# Shaping a minibinder for an iron-molybdenum cofactor biosynthesis domain

A phenylalanine on a loop, its greasy ring next to a charged arginine, is the most distinctive residue of the site considered here. It belongs to a dinitrogenase iron-molybdenum cofactor biosynthesis domain-containing protein from the TACK group.

The target sequence, which may be one domain of that protein: MSTGYPPYGGGYGRGRGRGGGYGQGRGMGRGMGPGPFPQQVLEPIPPPPPGVLRVAASTDDGNGLNARISFRFARAPFLTIVDLKDGKAVDSRSIQNLLAAGARGVGVAVGQWLVSSGVRLVLAPHLGPNIMMVLSQAGVKVEMVPPGVTIEEALRRLRLVY

The starting design, a helical minibinder of 94 residues: MSRERISRYVDPERLERVLDRLQRKYGGSSPEIADLLAFLKEAVRILKEGEELRDKEDLRELLRVAIKFASKYASIPDVREFRDLLKEALRRVQ

Modelled complex:
């Protein structure tokens, strides 16, 4: 059977706050932007609710909180996202890192994806200068953690979960 | 990367011999040393197999991370030797 990963979500849901956006009723089919192709395109996930700290790591497997932090950051096979509230992981998910296949600019692309996805803390053993610049400009913090440790263990060592 | 391409830059068997000495001498010493040895063992496996390294940049990144963690324990002579072999490999990869 084909893999059942959630398909392309597409770039929907660009709901606009009220800003006087009325008067332009041309709902152009602008869903023609980067689609869910497995090429260097990955849709951001919606930002977390207020009061939730979104943490990310690149991981070597897709096991959520049990995923192991990769020595590769921008080119690891998975991006694993954990949402924390009140010292607890309230959500975790591993997303296949489609950006890793890019020939160039992979660090910038992953960094921009993390920022657009509302990530505020990155766990990594090492980050290259390009991704560090993107994260720094957006105020995203980085905590240095050893590769091979699970995200849950890294969070406990950092006293972010108990 | 193929094992042949990796061997241009690093000798994983030499790294493995140093790691085996470390494991024999320090394998039960402390949780911190166990973490180090587990990571260095994984690094050697990746270098020997090559399947997880797509290009030279992946190789550089593995080497940089391994050097960083080995440097924390370089007061141990065999760890220092391992680290120095990694540094030589990194120089060759540019």
């Amino acid at each position: 059977m084909s893999t059942g990963y959630p398909p392309y979500g597409g770039g929907y849901g660009r709901g606009r706050g009220r800003g006087g956006g009325y008067g332009q009723g041309r709902g152009m089919g602008r869903g023609m932007g980067p689609g869910p192709f497995p090429q260097q395109v990955l849709e951001p996930i919606p930002p977390p609710p207020p009061g939730v700290l979104r943490v990310a790591a690149s991981t070597d497997d897709g096991n959520g909180l049990n995923a192991r932090i990769s020595f590769r950051f921008a080119r690891a096979p998975f991006l694993t996202i954990v949402d924390l509230k009140d010292g607890k992981a309230v959500d975790s998910r591993s997303i296949q890192n489609l950006l890793a296949a890019g020939a160039r600019g992979v660090g910038v692309a992953v960094g921009q994806w993390l920022v657009s996805s509302g990530v505020r803390l990155v766990l990594a053993p090492h980050l290259g200068p390009n991704i560090m610049m993107v994260l720094s400009q957006a105020g995203v913090k980085v905590e240095m953690v050893p590769p091979g440790v699970t995200i849950e263990e890294a969070l406990r060592r950092l006293r972010l979960v108990y | 990367m193929s094992r042949e391409r990796i061997s241009r830059y690093v000798d994983p068997e030499r790294l493995e011999r140093v790691l085996d000495r470390l494991q024999r001498k320090y394998g039960g010493s402390s949780p911190e040393i166990a973490d180090l040895l587990a990571f260095l063992k994984e690094a050697v496996r990746i270098l020997k197999e090559g399947e997880e390294l797509r290009d030279k940049e992946d190789l550089r990144e593995l080497l940089r991370v391994a050097i960083k963690f080995a440097s924390k324990y370089a007061s141990i002579p065999d760890v220092r030797e391992f680290r120095d072999l990694l540094k030589e490999a990194l120089r060759r990869v540019q």

Every structure here is computed, and every statement about binding is inferred from those models, with nothing measured. The starting design has no reliable placement on the target. Each step alters the current lead, meaning the best design so far, and is judged against it.

## Step 1. Position 62

What does tyrosine in place of Leu62 do? This leucine, on the binder's fourth helix, has no dependable target contacts yet.

Prediction: Computed binding goes down, and the starting design remains the current lead. The variant also lacks a reliable placement, so contacts cannot explain the loss.

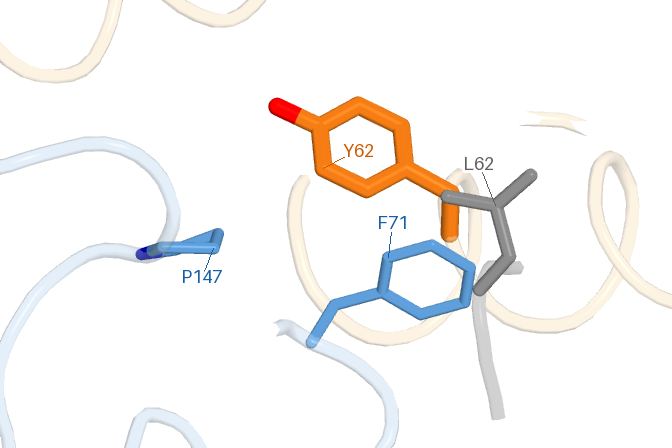
Tyrosine (orange) in place of Leu62 (gray), with target Phe71 and Pro147 (blue). Here and below, any dashes link polar atoms that lie close in one sampled model; the text goes by what most predictions agree on, which may be fewer bonds.

## Step 2. Position 69

Further along that helix is a phenylalanine, also without an assignable partner. What happens with tryptophan in place of Phe69?

Prediction: Computed binding goes up sharply, and the substitution is carried forward. Trp69 lies against target Pro125, Met144, Val145, Pro146 and Pro147, and hydrogen bonds to the backbone of Pro125. Tryptophan probably suits this patch because it offers both a broad face for proline rings and an NH donor, which phenylalanine lacks.

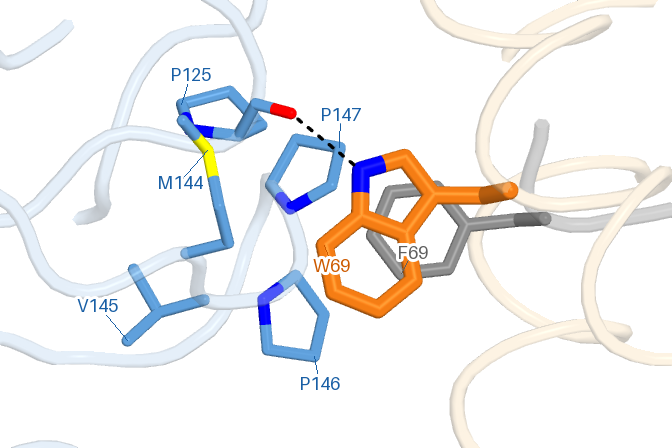
Tryptophan in place of Phe69, with target Pro125 and Met144 through Pro147.

## Step 3. Positions 61 and 68

On the fourth helix, Glu61 rests against target Phe71 and Arg72, and Lys68 against target His126. How do lysine in place of Glu61 and arginine in place of Lys68 fare?

Prediction: The pair is predicted to weaken binding and is dropped. Binder Arg68 still meets His126, but Lys61 keeps only Phe71. Among other changes, binder Asp55 and Asp58 lose their salt bridges to target Arg75. Positive charge near target arginines may be responsible, though neither substitution is tested alone.

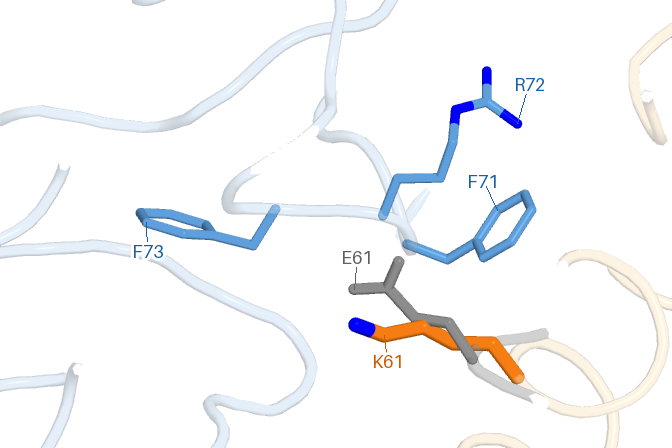
Lysine in place of Glu61, with target Phe71, Arg72 and Phe73.

## Step 4. Positions 52 and 53

In a binder loop, the backbone of Glu52 hydrogen bonds to target Arg72, while Leu53 grazes target Phe71 and Arg72. What follows from serine in place of Glu52 and tyrosine in place of Leu53?

Prediction: Computed binding goes down steeply, so the current lead stays. The binder no longer docks convincingly. The original loop may hold a shape that docking needs, but either substitution could be the cause.

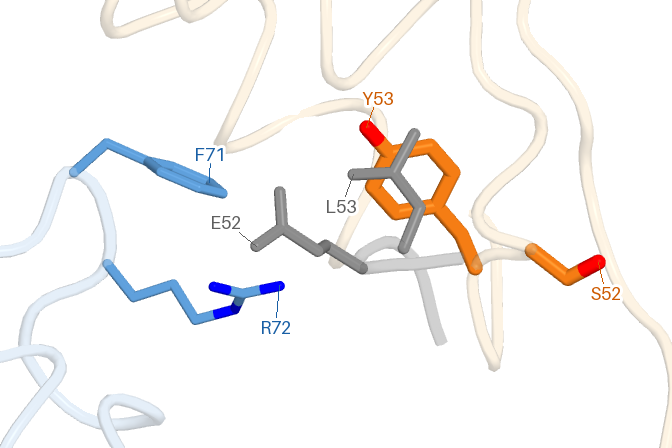
Serine in place of Glu52 and tyrosine in place of Leu53, overlaid on the earlier pose beside target Phe71 and Arg72.

## Step 5. Position 35

Asp35, on the third helix, contacts target Pro146 and forms a salt bridge with target Arg157. What about threonine in place of Asp35?

Prediction: This is predicted to weaken binding and is not kept. Thr35 still meets Pro146, but a neutral side chain cannot form the salt bridge, which probably accounts for some of the loss. The binder's bridges to target Arg75 also disappear.

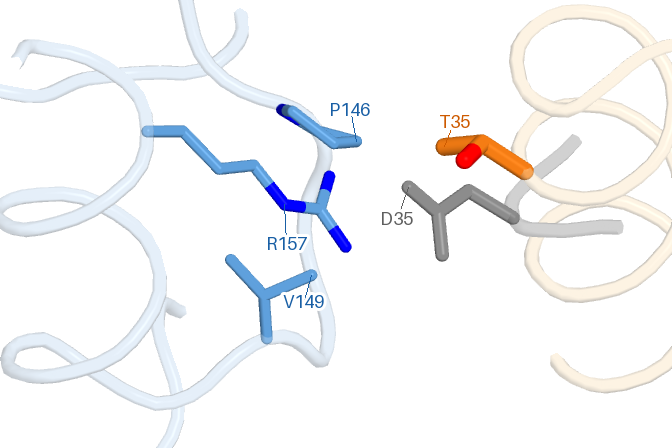
Threonine in place of Asp35, with target Pro146, Val149 and Arg157.

## Step 6. Positions 46 and 69

Ile46, on the third helix, brushes target Phe71, and Trp69 covers the target's proline-rich patch. What comes of tyrosine in place of Ile46 with phenylalanine in place of Trp69?

Prediction: Computed binding goes far down, and both are discarded. The binder adopts a different pose, with Tyr46 against target Arg72 and Phe69 only skimming target Pro125. Losing tryptophan is a plausible cause, although this step cannot separate the two effects.

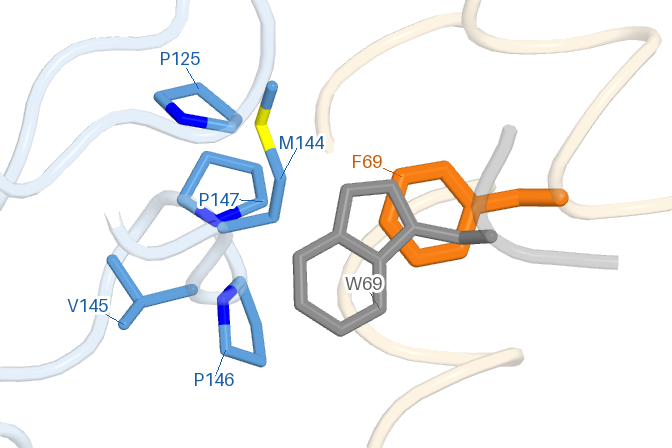
Phenylalanine in place of Trp69, with target Pro125 and Met144 through Pro147.

## Step 7. Positions 35 and 53

Asp35 meets target Pro146 and Arg157, while the loop residue Leu53 lightly touches target Phe71 and Arg72. How does the design respond to proline in place of Asp35 and phenylalanine in place of Leu53?

Prediction: Together they are predicted to weaken binding greatly, and neither is kept. The binder shifts. Pro35 touches Pro146 and Arg157 without a salt bridge, Phe53 grazes Arg72, and the bridges to target Arg75 vanish. Proline lacks a backbone NH, so it may also disturb the third helix.

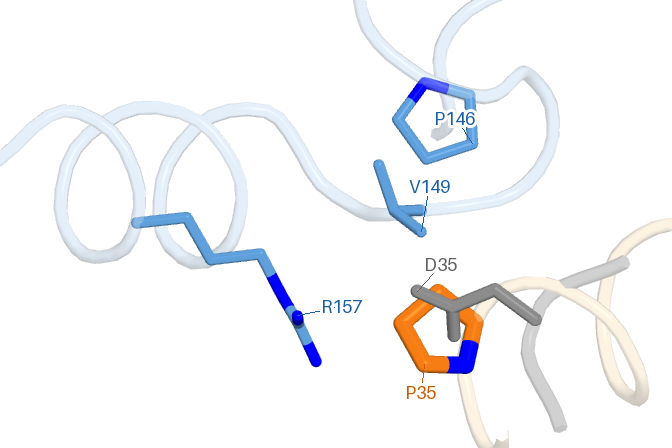
Proline in place of Asp35, with target Pro146, Val149 and Arg157.

## Step 8. Positions 55 and 69

The binder's loop residue Asp55 pairs with target Arg75, and Trp69 hydrogen bonds to target Pro125. What do glutamine in place of Asp55 and phenylalanine in place of Trp69 bring?

Prediction: The current lead stands, as computed binding goes down heavily. Gln55 has no lasting contact, and Phe69 rests only on target Met144. Binder Ile46 gains contact with target Phe71, but Glu52 and Asp58 lose their links to target arginines. Two parts of the interface seem to loosen together.

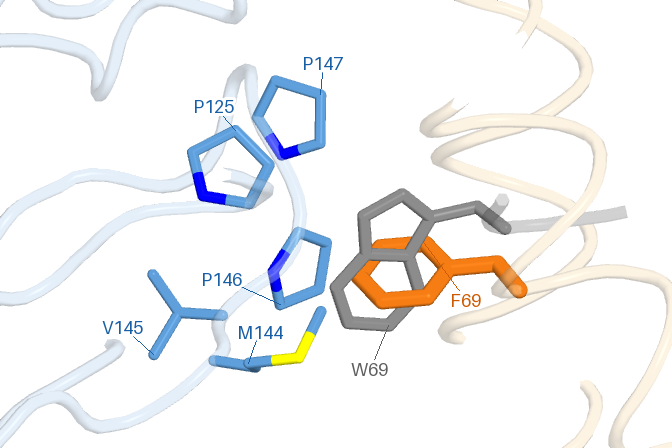
Phenylalanine in place of Trp69, beside target Pro125 and Met144 through Pro147.

## Step 9. Position 61

Glu61 lies against target Phe71 and Arg72. What is the effect of alanine in place of Glu61?

Prediction: Computed binding goes down, and glutamate stays. Ala61 reaches only Phe71, and binder Asp58 loses its bridge to target Arg75, although binder Glu42 gains one to target Arg68. Both alanine and lysine forfeit the Arg72 contact, suggesting that this position needs reach together with a compatible charge.

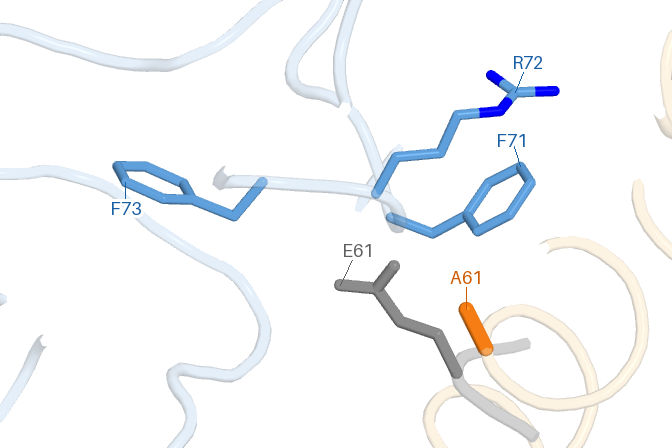
Alanine in place of Glu61, with target Phe71, Arg72 and Phe73.

## Step 10. Positions 55 and 62

Asp55 bridges to target Arg75, and Leu62 presses against target Phe71. Where do tryptophan in place of Asp55 and glutamate in place of Leu62 take the design?

Prediction: They are predicted to weaken binding severely and are set aside. No reliable placement remains. Removing a salt bridge and putting a charge against a nonpolar ring could each contribute.

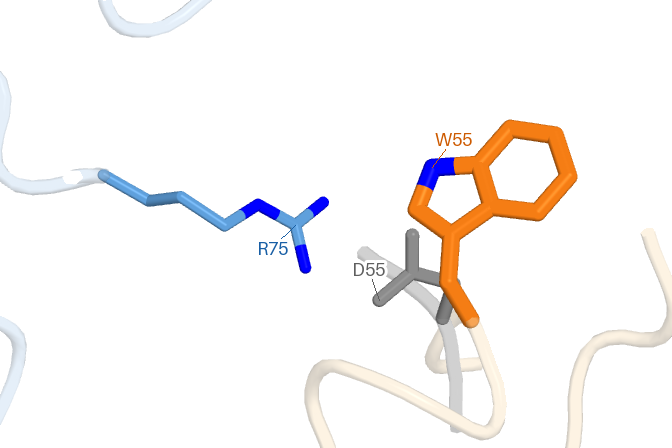
Tryptophan in place of Asp55, overlaid on the earlier pose beside target Arg75.

## Step 11. Position 42

Glu42, on the third helix, has no persistent target partner in the current lead. What happens with arginine in place of Glu42?

Prediction: The substitution is predicted to strengthen binding and joins the current lead. Arg42 forms a salt bridge with target Asp60. Reversing the charge probably turns an idle position into a complement for this acidic loop residue.

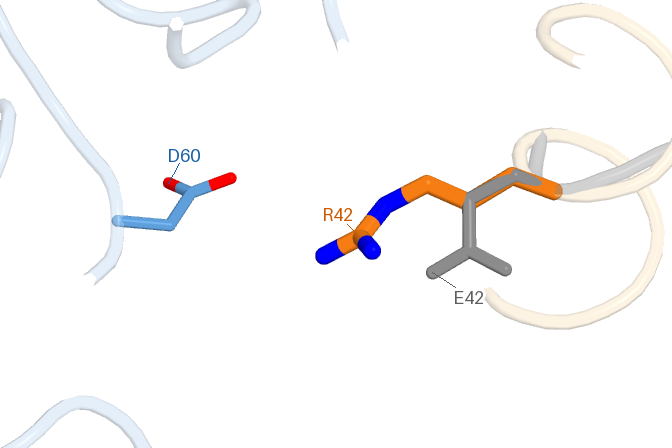
Arginine in place of Glu42 beside target Asp60, with the old binder overlaid on the new pose.

## Step 12. Position 69

Trp69 spans target Pro125 and Met144 through Pro147. What does arginine in place of Trp69 do?

Prediction: Computed binding goes down drastically, and tryptophan is retained. The variant finds no convincing position on the target. Arginine can donate hydrogen bonds, but its charged, flexible side chain is probably a poor match for this nonpolar surface.

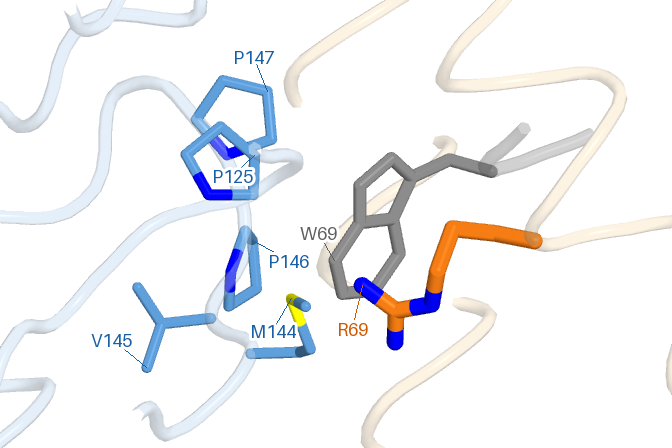
Arginine in place of Trp69, with target Pro125 and Met144 through Pro147.

## Step 13. Position 5

Arg5, on the first helix, makes no regular contact with the target. How does glutamate in place of Arg5 fare?

Prediction: Computed binding is essentially unchanged, and the current lead keeps arginine. Glu5 finds no partner either, so the position is probably too far from the interface for its charge to matter.

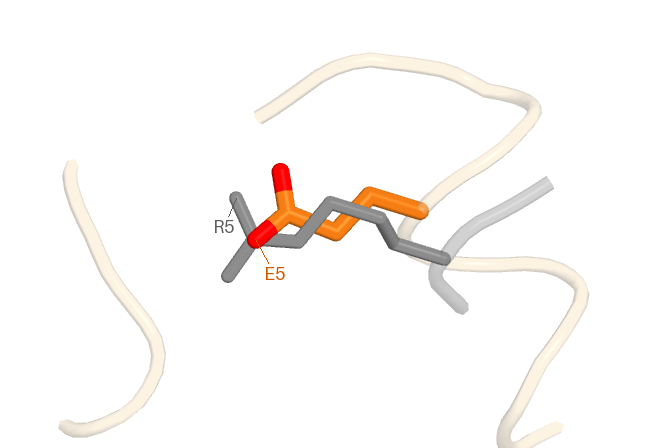
Glutamate in place of Arg5, with no target residue near enough to draw.

## Step 14. Position 69

Trp69 still covers the proline-rich patch and bonds to the backbone of target Pro125. What does phenylalanine in place of Trp69 do alone?

Prediction: It is predicted to weaken binding greatly and is rejected. Phe69 touches target Pro125, Val145, Pro146 and Pro147, but loses Met144 and the hydrogen bond. Other contacts rearrange, with binder Asp35 leaving target Pro146 and binder Phe39 leaving target Phe71. An aromatic ring alone is apparently not enough here.

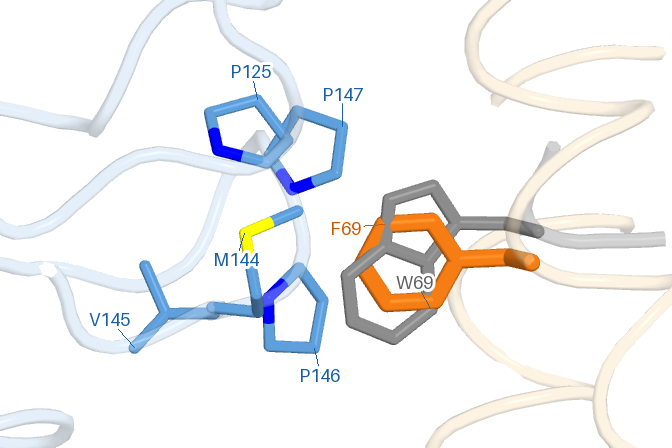
Phenylalanine in place of Trp69, with target Pro125, Met144, Val145, Pro146 and Pro147.

## Step 15. Positions 68 and 69

Lys68 lies against target Pro125 and His126, beside the patch under Trp69. What results from tyrosine in place of Lys68 and leucine in place of Trp69?

Prediction: Computed binding goes down, so neither is adopted. The pose moves, leaving Tyr68 on His126 and Leu69 on target Pro147 alone. Tryptophan's coverage and hydrogen bond are probably missed, though the contacts do not explain why the loss is milder than with phenylalanine.

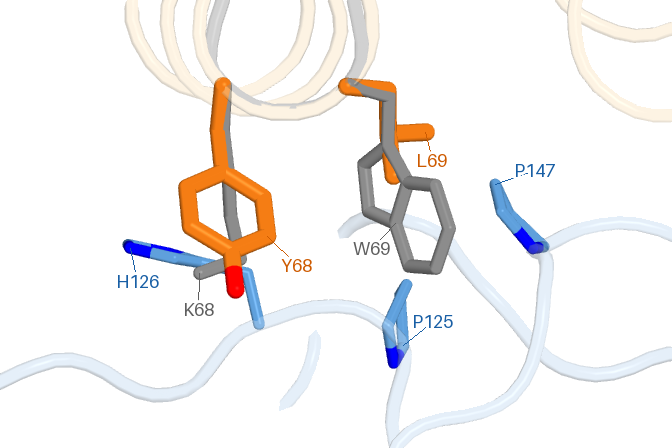
Tyrosine in place of Lys68 and leucine in place of Trp69, with the old binder overlaid on the new pose beside target Pro125, His126 and Pro147.

## Step 16. Positions 19 and 31

Neither Leu19, on the second helix, nor Pro31, on the third, consistently touches the target. What about alanine in place of Leu19 and isoleucine in place of Pro31?

Prediction: Computed binding goes up, and both enter the current lead. The binder shifts, and Ile31 settles against target Arg157, while Ala19 has no target partner. Isoleucine may cover the arginine's hydrocarbon stem, but neither substitution can be credited separately.

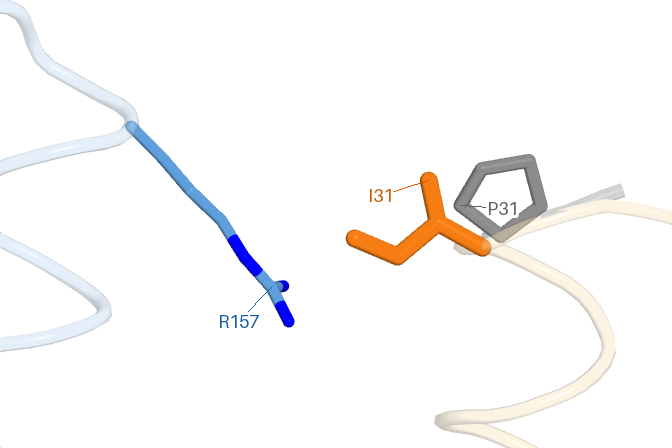
Isoleucine in place of Pro31, with target Arg157.

## Step 17. Positions 31 and 58

Ile31 rests on target Arg157, and Asp58, on the fourth helix, now forms a salt bridge with target Arg72. What follows from tryptophan in place of Ile31 and glutamine in place of Asp58?

Prediction: The pair is predicted to weaken binding sharply and is dropped. Trp31 still contacts Arg157, but Gln58 only skims target Phe71 and Arg72. Binder Glu52 takes up a bridge to Arg72, while binder Arg42 comes close to that same positive charge. Disturbed charge pairing is a likely contributor, though tryptophan's bulk may matter too.

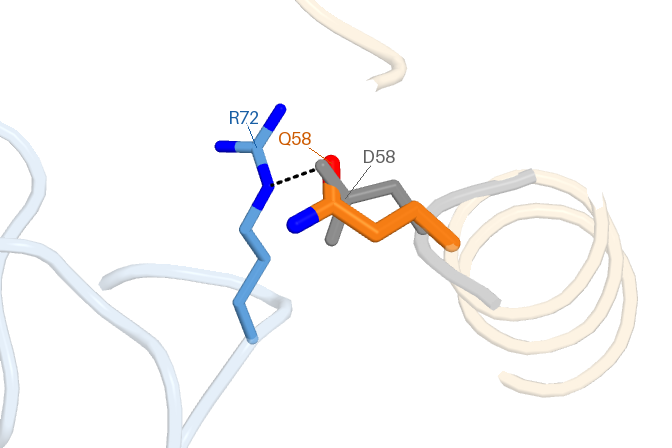
Glutamine in place of Asp58, with target Arg72.

## The resulting design and its lessons

The best design overall comes from step 16: MSRERISRYVDPERLERVADRLQRKYGGSSIEIADLLAFLKRAVRILKEGEELRDKEDLRELLRVAIKWASKYASIPDVREFRDLLKEALRRVQ

It carries alanine in place of Leu19, isoleucine in place of Pro31, arginine in place of Glu42 and tryptophan in place of Phe69. Its computed binding is far above that of the start, and its interface is modelled with confidence.

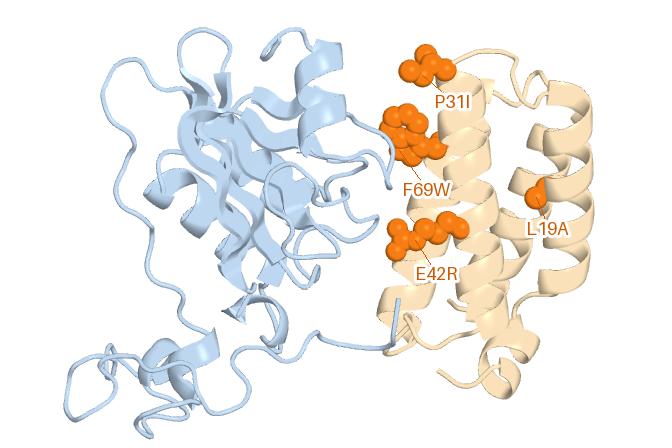
The final complex, with the target pale blue, the binder pale orange and the side chains that differ from the start as orange spheres.

Above all, the predictions favor tryptophan at binder position 69, covering the target's proline-rich patch and hydrogen bonding to the backbone of Pro125. Around target Phe71, the favored design places nonpolar Phe39, Leu62 and Val65, although their individual contributions to this interface are not isolated.

Around these contacts, the predictions favor complementary charges: binder Arg42 for target Asp60, and binder Asp35 for target Arg157, with Ile31 alongside. The target loop bearing Arg72 and Arg75 appears to prefer acidic partners, with the clearest evidence for binder Glu61 and support for Asp55 and Asp58 from paired substitutions.

The models argue against phenylalanine or arginine at binder position 69, and against removing the acids that face target arginines. Proline at 35, a charge at 62 and aromatic rings at 53 also call for caution, though each appears only alongside another substitution.